Antibody substitutions at an interface with elongation factor G

The target was elongation factor G (EF-G) from Bacteroidales, possibly a single domain of it: MGATHLDVYVDKIKLNNQSGTVCALNCRYKDGVDGEQKRTGATDSFPVGQNKTLDLNSLPELNELYNKGREVYVTAHVDVKAGKDDYADIWAKYKPNSEKGAEFTISGVINFTDVGFNGLID

The starting binder was an antibody Fv: VH: QVQLVQSGAEVKKPGSSVKVSCKTSGGIFFSPFVNWVRQAPGQGPEWMGRVNTGTGTTNYAQKFQGRITITADKSTSTAYMELSSLTSEDTAIYYCARPGPKLNAGSLGYWGQGTLVTVSS VL: QSVLTQPPSASGTPGQRVTISCSGSSSDAGLLLYNWYQHLPGTAPKLLMSSNSRRPSGVPARFSGSKSGTSASLAISGLRSEDEADYYCASFNVRTVLWVFGGGTKLTVL

Co-folded model of the target and the binder:
């Protein structure tokens, strides 16, 4: 069971909360397809029916790797209040100022969630 | 489990319209997207379009632009596909399909049973 | 408007490995997620493979998928008579959010 790596550049991640949870969005990232997976800081928490966008351009962890010429992969990681975190399995590449986003949706209920990729957004 | 139940078969005259319904039930893991795919006899499937049931935003295949309208009613968990100006070339089985089991929009894991639409004079 | 080309037929004997190709053309190579569907007469298509190589729960491990550029491939190892069906590739473009289906391959098990 492997993750999918898209050959597309993004500079933001958007999460729609369609779950029965309160969640916060952070970026899960790695240096190359086989890199160690790490997380950035999160957005504020938000409930069902709301969404948040994380601007990747301002994240020093990502820019440090990018400026060293590394291939930085990013996906949505979701902190779930009082439950298990979850994350997506579709990865895009980070490029500052690429003016494209990856959009995701979290659905389900606490401890039984799913984070799905919707597609690219402007 | 998730079930998509479609409205029954229809016989239509050329020039008329058809509206097919698709009701989703039986689960809590629903991608907001409902897709419509048809398959005419002897042909491969043909994607027609989709609706985001949360926002109402639609995306249509270019071939159907101007003839297709896809809508959703969240209160009944039902999506609709309406195709106008029918010809005999529109005779097909029409399916609704939703992402799953992972909610990635790039997979169609849940399918309705299909609705046969026959267009004849 | 993209086109996915599949061979119209394929065949094999029980126990054999069979592959079905799916060829696209385009500048879209990095934007595509390929799926494979099995279609038996009188039923809805069944998802066999998503995201190029992901096998959904309940699909036997003898089915596998791969992507190379704008092309995709479905492999069926240990071929069985119940594998006789129509097989469709499909692509999802992550930017345009459009789907394209191939014309299908009729697999015959001899």
């Amino acid at each position: 069971m492997g993750a999918t790596h898209l050959d597309v550049y993004v500079d933001k991640i958007k999460l729609n909360n369609q779950s029965g949870t309160v969640c916060a969005l952070n970026c899960r990232y790695k240096d190359g397809v086989d890199g160690e997976q790490k997380r950035t800081g999160a957005t504020d928490s938000f409930p069902v029916g709301q969404n948040k966008t994380l601007d990747l351009n301002s994240l020093p962890e990502l820019n440090e790797l990018y400026n060293k010429g590394r291939e930085v992969y990013v996906t949505a990681h979701v902190d779930v209040k009082a439950g298990k975190d979850d994350y997506a399995d579709i990865w895009a590449k980070y490029k500052p100022n690429s003016e494209k986003g990856a959009e995701f949706t979290i659905s389900g209920v606490i401890n039984f969630t799913d984070v799905g990729f919707n597609g690219l957004i402007d | 489990q998730v079930q998509l139940v479609q409205s029954g078969a229809e016989v239509k005259k050329p020039g008329s319209s058809v509206k097919v319904s698709c009701k989703t039930s039986g689960g809590i893991f629903f991608s907001p997207f409902v897709n419509w795919v048809r398959q005419a006899p002897g042909q491969g499937p043909e994607w027609m379009g989709r609706v985001n049931t949360g926002t109402g935003t639609t995306n249509y295949a270019q071939k159907f632009q101007g003839r297709i309208t896809i809508t959703a009613d969240k209160s009944t968990s039902t999506a609709y596909m309406e195709l106008s100006s029918l010809t005999s070339e529109d005779t097909a089985i029409y399916y609704c399909a939703r992402p799953g089991p992972k909610l990635n929009a790039g997979s169609l894991g849940y399918w309705g049973q299909g609705t046969l639409v026959t267009v004849s004079s | 408007q993209s086109v996915l080309t599949q061979p119209p037929s394929a065949s094999g004997t029980p126990g054999q490995r069979v592959t079905i190709s799916c060829s696209g053309s385009s500048s879209d190579a990095g934007l595509l997620l390929y799926n494979w569907y099995q279609h038996l007469p009188g039923t809805a298509p069944k998802l066999l493979m998503s995201s190029n190589s992901r096998r959904p729960s309940g699909v036997p491990a003898r089915f596998s998928g791969s992507k190379s550029g704008t092309s995709a491939s479905l492999a069926i190892s240990g071929l069985r008579s119940e594998d006789e069906a129509d097989y469709y590739c499909a692509s999802f473009n992550v930017r345009t959010v459009l789907w394209v289906f191939g014309g299908g391959t009729k697999l015959t098990v001899l």

The site combined strand residues, notably target Asp114 through Leu120, with loops carrying Thr4, Leu6 and Asp89. Heavy CDR-H3 lay along that strand, with CDR-H1 and the light-chain loops contacting the surrounding surface. Numbering is sequential along each chain. All structures and binding effects described here were computed, not measured.

The first variant, heavy I28T, ranked about the same as the start and was not kept. In CDR-H1, Ile28 had rested against target Val109, whereas the smaller, polar threonine found no stable partner. That hydrophobic contact apparently contributed little.

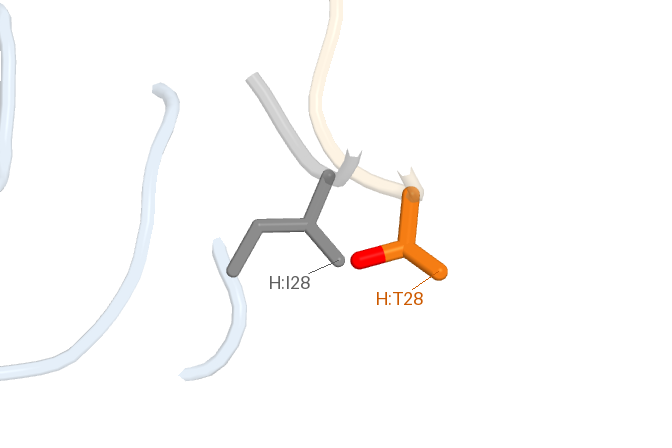
Heavy I28T, with no target residue near enough to draw; close-ups show the old side chain in gray, the new in orange and target residues in blue. Dashes in these pictures mark polar contacts in a single prediction; the text counts only contacts that most of the models share.

Heavy K102E was predicted to impair binding. This CDR-H3 lysine had lain against target Asp89 and Asp114, forming a salt bridge with the latter. Glutamate only grazed Asp114. Reversing the charge probably turned attraction into repulsion at this acidic patch.

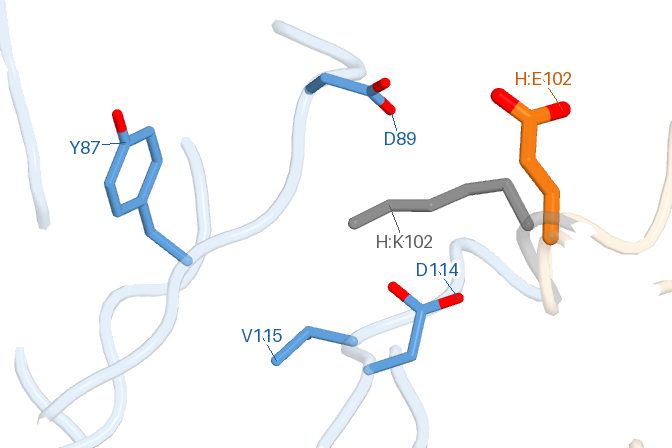
Heavy K102E with target Tyr87, Asp89, Asp114 and Val115.

Light G30A, in CDR-L1, was predicted to be tolerated but was not adopted. Glycine had skimmed target Leu6, Asp7 and Val8; alanine settled against Asp7, and the backbone of heavy Phe30 gained a hydrogen bond to target Ser107. There seemed to be room for a methyl group, but no reward for it.

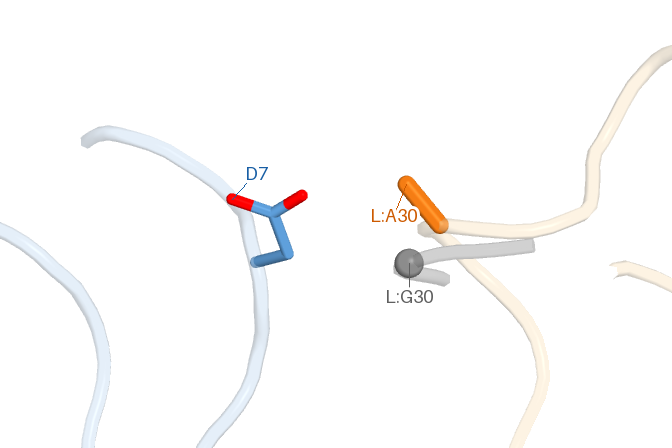
Light G30A beside target Asp7.

Computed binding went down with heavy F33V. The CDR-H1 phenylalanine had leaned on target Asn118, and valine made no lasting contact. Nearby, heavy Phe29 lost touch with target Gly108. The large ring probably supplied reach and helped seat the loop.

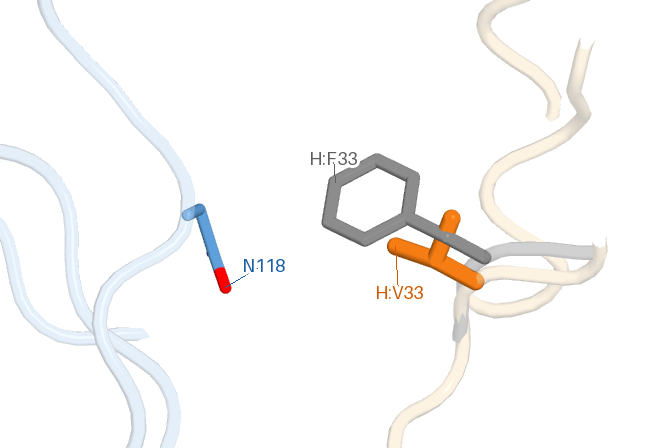
Heavy F33V beside target Asn118.

Heavy L103R ranked far worse. In CDR-H3, Leu103 had packed against target Asp114 and hydrogen-bonded to it through its own backbone. Arginine kept the bond and reached Tyr87 and Asp89, while heavy Lys102 gained a hydrogen bond to the target Thr113 backbone. However, heavy Ala105 lost both its backbone pairing with target Phe117 and its contact with Asn118. A second positive charge near the aspartates might seem attractive, but accommodating it apparently pulled the loop off the strand.

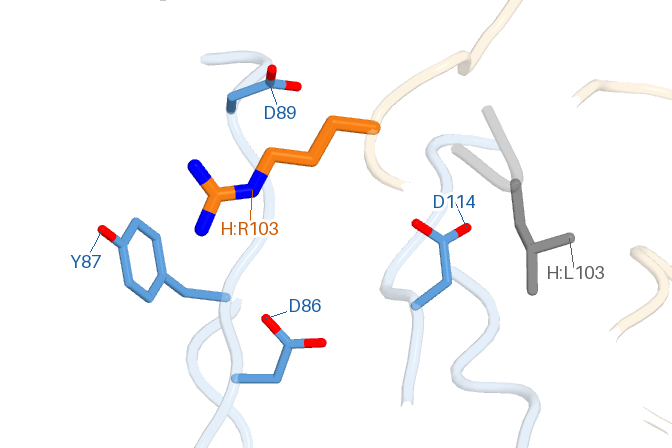
Heavy L103R with target Asp86, Tyr87, Asp89 and Asp114, the old binder superimposed on the new pose.

Light L33P was predicted to be severely damaging. This CDR-L1 leucine had met target Leu6, a natural hydrophobic pairing, whereas proline lay against Thr4. Light Leu32 took over the Leu6 contact, and heavy Arg50 gained a hydrogen bond to the target Asn118 backbone. These shifts suggested that the short, rigid proline had forced a costly rearrangement.

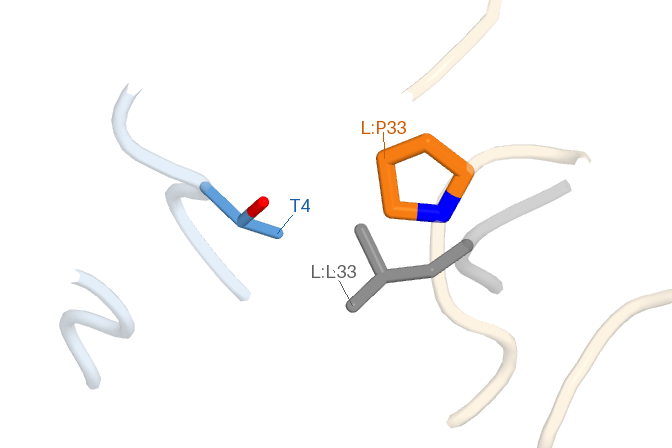
Light L33P beside target Thr4, the old binder superimposed on the new pose.

Heavy N52D, in CDR-H2, was computed to be favorable and became the best design so far. Neither asparagine nor aspartate held a consistent target contact at this stage. Elsewhere, the heavy Phe30 backbone gained a hydrogen bond to target Ser107, and light Arg54 lost one to the target Gly2 backbone. The contacts did not explain the gain, since the same Ser107 bond had appeared with light G30A to no benefit.

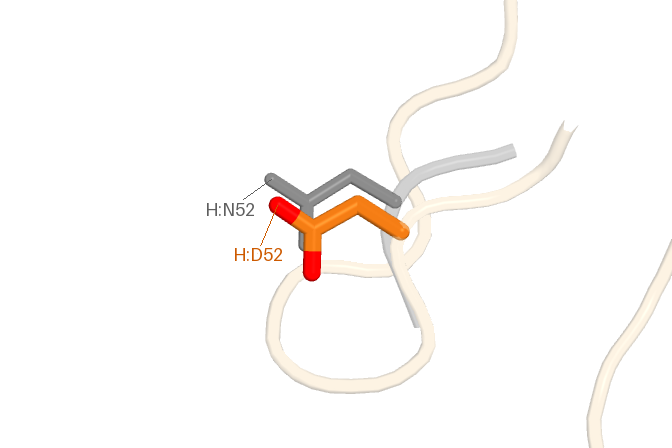
Heavy N52D, with no target residue near enough to draw.

With heavy Asp52 carried forward, light V94T left computed binding about unchanged and was set aside. In CDR-L3, Val94 had nestled among target Leu6, Phe117 and Leu120, pairing its backbone with that of Leu120. Threonine, similar in shape but more polar, lost only Leu6. CDR-H3 meanwhile gained hydrogen bonds to the target backbone at Gly116 and Phe117 and a contact with Ile90, which may have compensated.

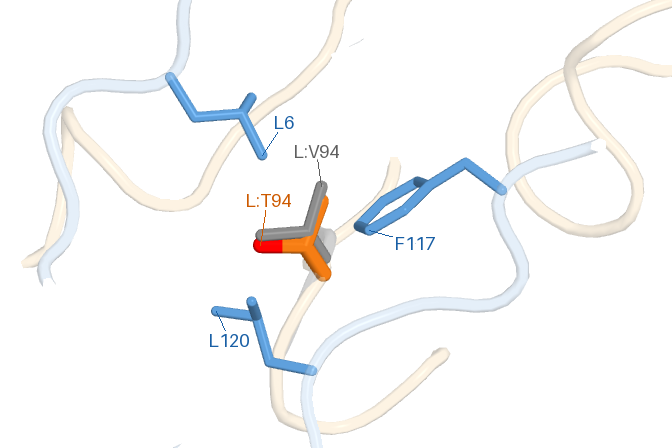
Light V94T with target Leu6, Phe117 and Leu120.

Light L33I ranked worse than the best design so far. Isoleucine still touched target Leu6, as leucine had, but light Ser51 lost its contact with target Thr4. Branching closer to the backbone may have disturbed the local fit despite the similar hydrophobicity.

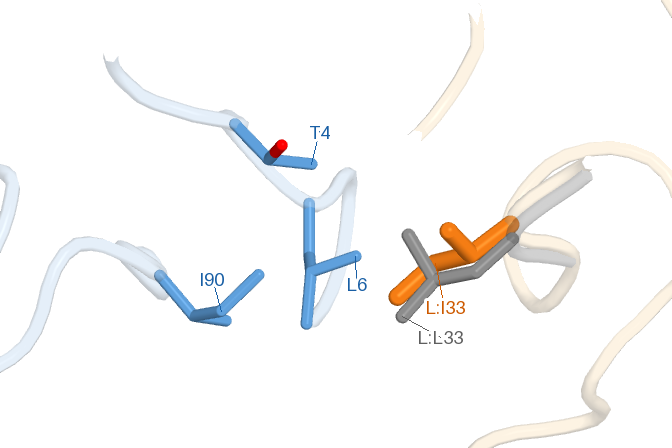
Light L33I with target Thr4, Leu6 and Ile90.

Light L33Q was computed to be unfavorable. Glutamine also retained the Leu6 contact, and light Ser51 and Arg54 gained hydrogen bonds to target Thr4 and the Gly2 backbone, respectively. A polar amide was presumably a poor partner for Leu6. Together, the three replacements suggested that both leucine's shape and its nonpolar character mattered.

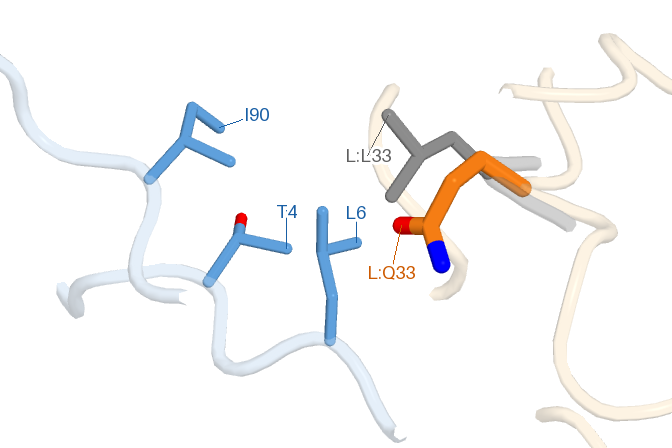
Light L33Q with target Thr4, Leu6 and Ile90.

Heavy L103H made no appreciable difference to computed binding, so leucine stayed. Histidine lay against target Asp114 just as leucine did, suggesting that this position did not require an aliphatic side chain.

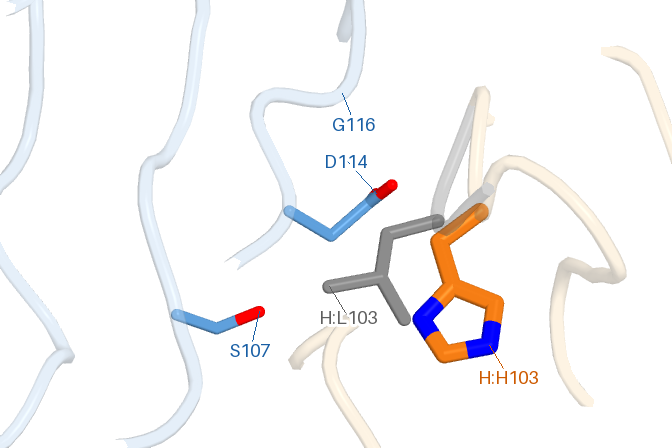
Heavy L103H with target Ser107, Asp114 and Gly116.

With light V94N, computed binding fell sharply. Asparagine still touched target Leu120 but gave up valine's contacts with Leu6 and Phe117 and the backbone hydrogen bond. Because threonine had been tolerated, polarity alone was an unlikely explanation. Valine and threonine both branch at the beta carbon, which favors an extended backbone; asparagine lacks that branch and also suits a hydrophobic patch poorly.

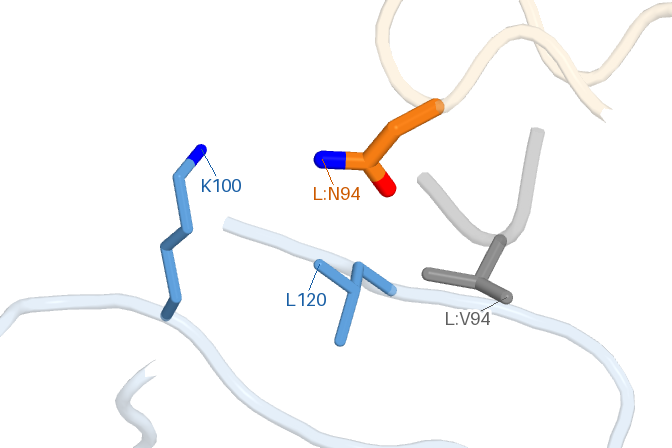
Light V94N with target Lys100 and Leu120, the old binder superimposed on the new pose.

Light R95T ranked level with the best design so far and was not retained. The CDR-L3 arginine had sat against target Lys100, bringing like charges together. Threonine removed that pairing and only brushed Leu120, while light Arg54 regained its bond to the target Gly2 backbone. Any repulsion was probably mild, or offset by the arginine's packing.

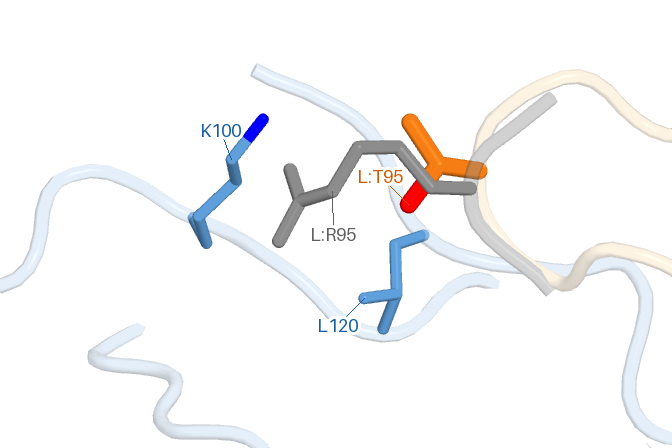
Light R95T with target Lys100 and Leu120.

Heavy L103M was predicted to be neutral and was not kept. Methionine gave up leucine's contact with target Asp114 without finding another. That packing therefore seemed dispensable, and the earlier trouble with arginine more likely reflected its charge and reach.

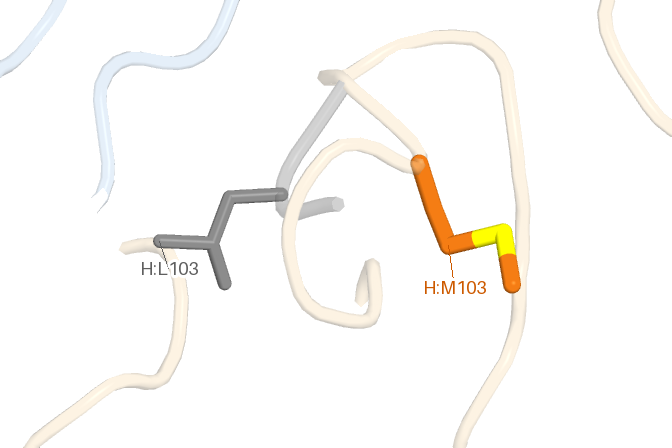
Heavy L103M, the old binder superimposed on the new pose, with no target residue near enough to draw.

Light V94I was predicted to improve binding and became the best design so far. Isoleucine preserved valine's contacts with target Leu6, Phe117 and Leu120, kept the backbone hydrogen bond, and extended to Val8. Light Arg54 also recovered its Gly2 bond, although that had brought no net gain in other variants. The extra carbon probably filled the hydrophobic patch more completely while preserving the beta branch.

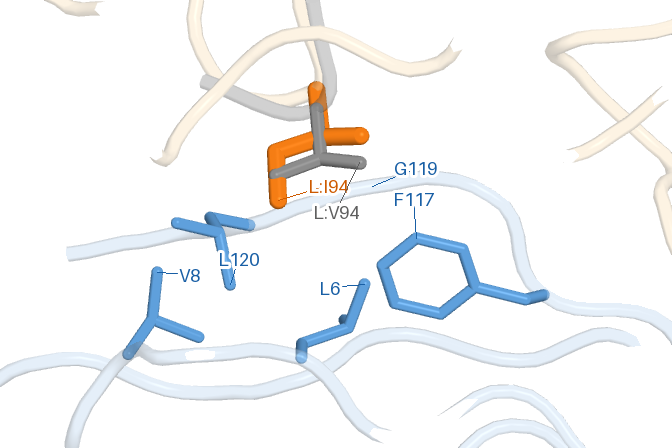
Light V94I with target Leu6, Val8, Phe117, Gly119 and Leu120.

Made on that background, heavy N104P ranked worse. By then, this CDR-H3 asparagine lay against target Gly116 and hydrogen-bonded to its backbone and to Asn118. Proline exchanged these interactions for contact with Ile90, and heavy Ala105 slipped away from Asn118. With neither a polar side chain nor a backbone NH, proline was probably unable to hold the loop against the strand.

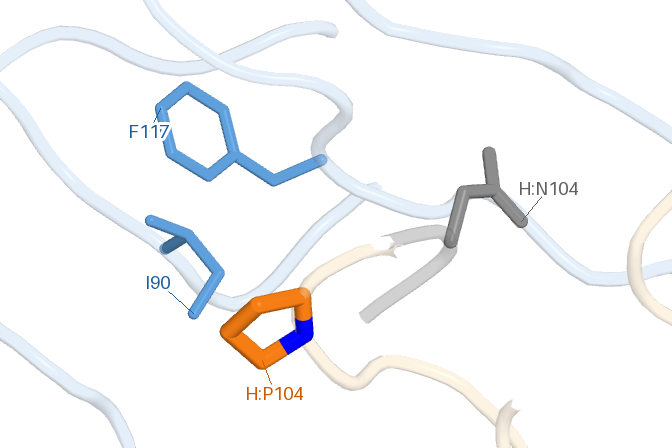
Heavy N104P with target Ile90 and Phe117, the old binder superimposed on the new pose.

The best design overall carried heavy N52D + light V94I and ranked far better than the start: VH: QVQLVQSGAEVKKPGSSVKVSCKTSGGIFFSPFVNWVRQAPGQGPEWMGRVDTGTGTTNYAQKFQGRITITADKSTSTAYMELSSLTSEDTAIYYCARPGPKLNAGSLGYWGQGTLVTVSS VL: QSVLTQPPSASGTPGQRVTISCSGSSSDAGLLLYNWYQHLPGTAPKLLMSSNSRRPSGVPARFSGSKSGTSASLAISGLRSEDEADYYCASFNIRTVLWVFGGGTKLTVL

Its interface was predicted with confidence. In this model, heavy Asp52 hydrogen-bonded to target Gln18, a possible clue to its benefit, and heavy Lys102 formed its salt bridge with target Asp86 while keeping contact with Asp89 and Asp114.

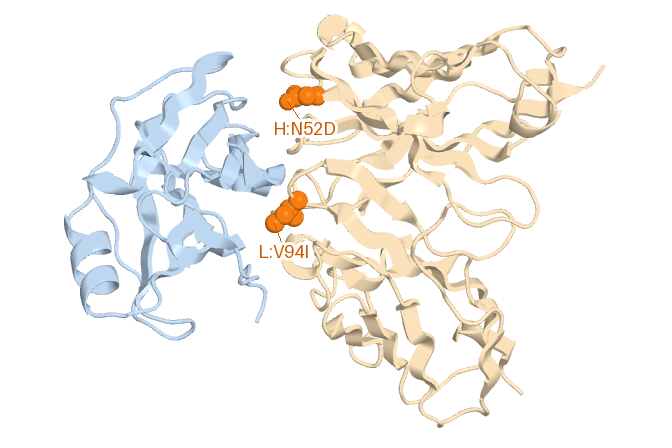
The final complex, with the target in pale blue, the binder in pale orange and side chains that differ from the start as orange spheres.

The predictions favored a binder that followed the target strand from Asp114 to Leu120, anchored by backbone hydrogen bonds from heavy Ala105 and light residue 94. They preferred a beta-branched side chain at light 94, isoleucine above the others tried, and leucine at light 33 against target Leu6. On the heavy chain, they favored lysine at 102 facing the aspartates, hydrogen-bonding asparagine at 104, a large ring at 33 and aspartate at 52. Heavy 28 and light 30 and 95 tolerated the substitutions tested, and heavy 103 accepted histidine or methionine. The changes to avoid were a negative charge at heavy 102, arginine at heavy 103, a smaller side chain at heavy 33, asparagine at light 94, proline at heavy 104, and proline, isoleucine or glutamine at light 33.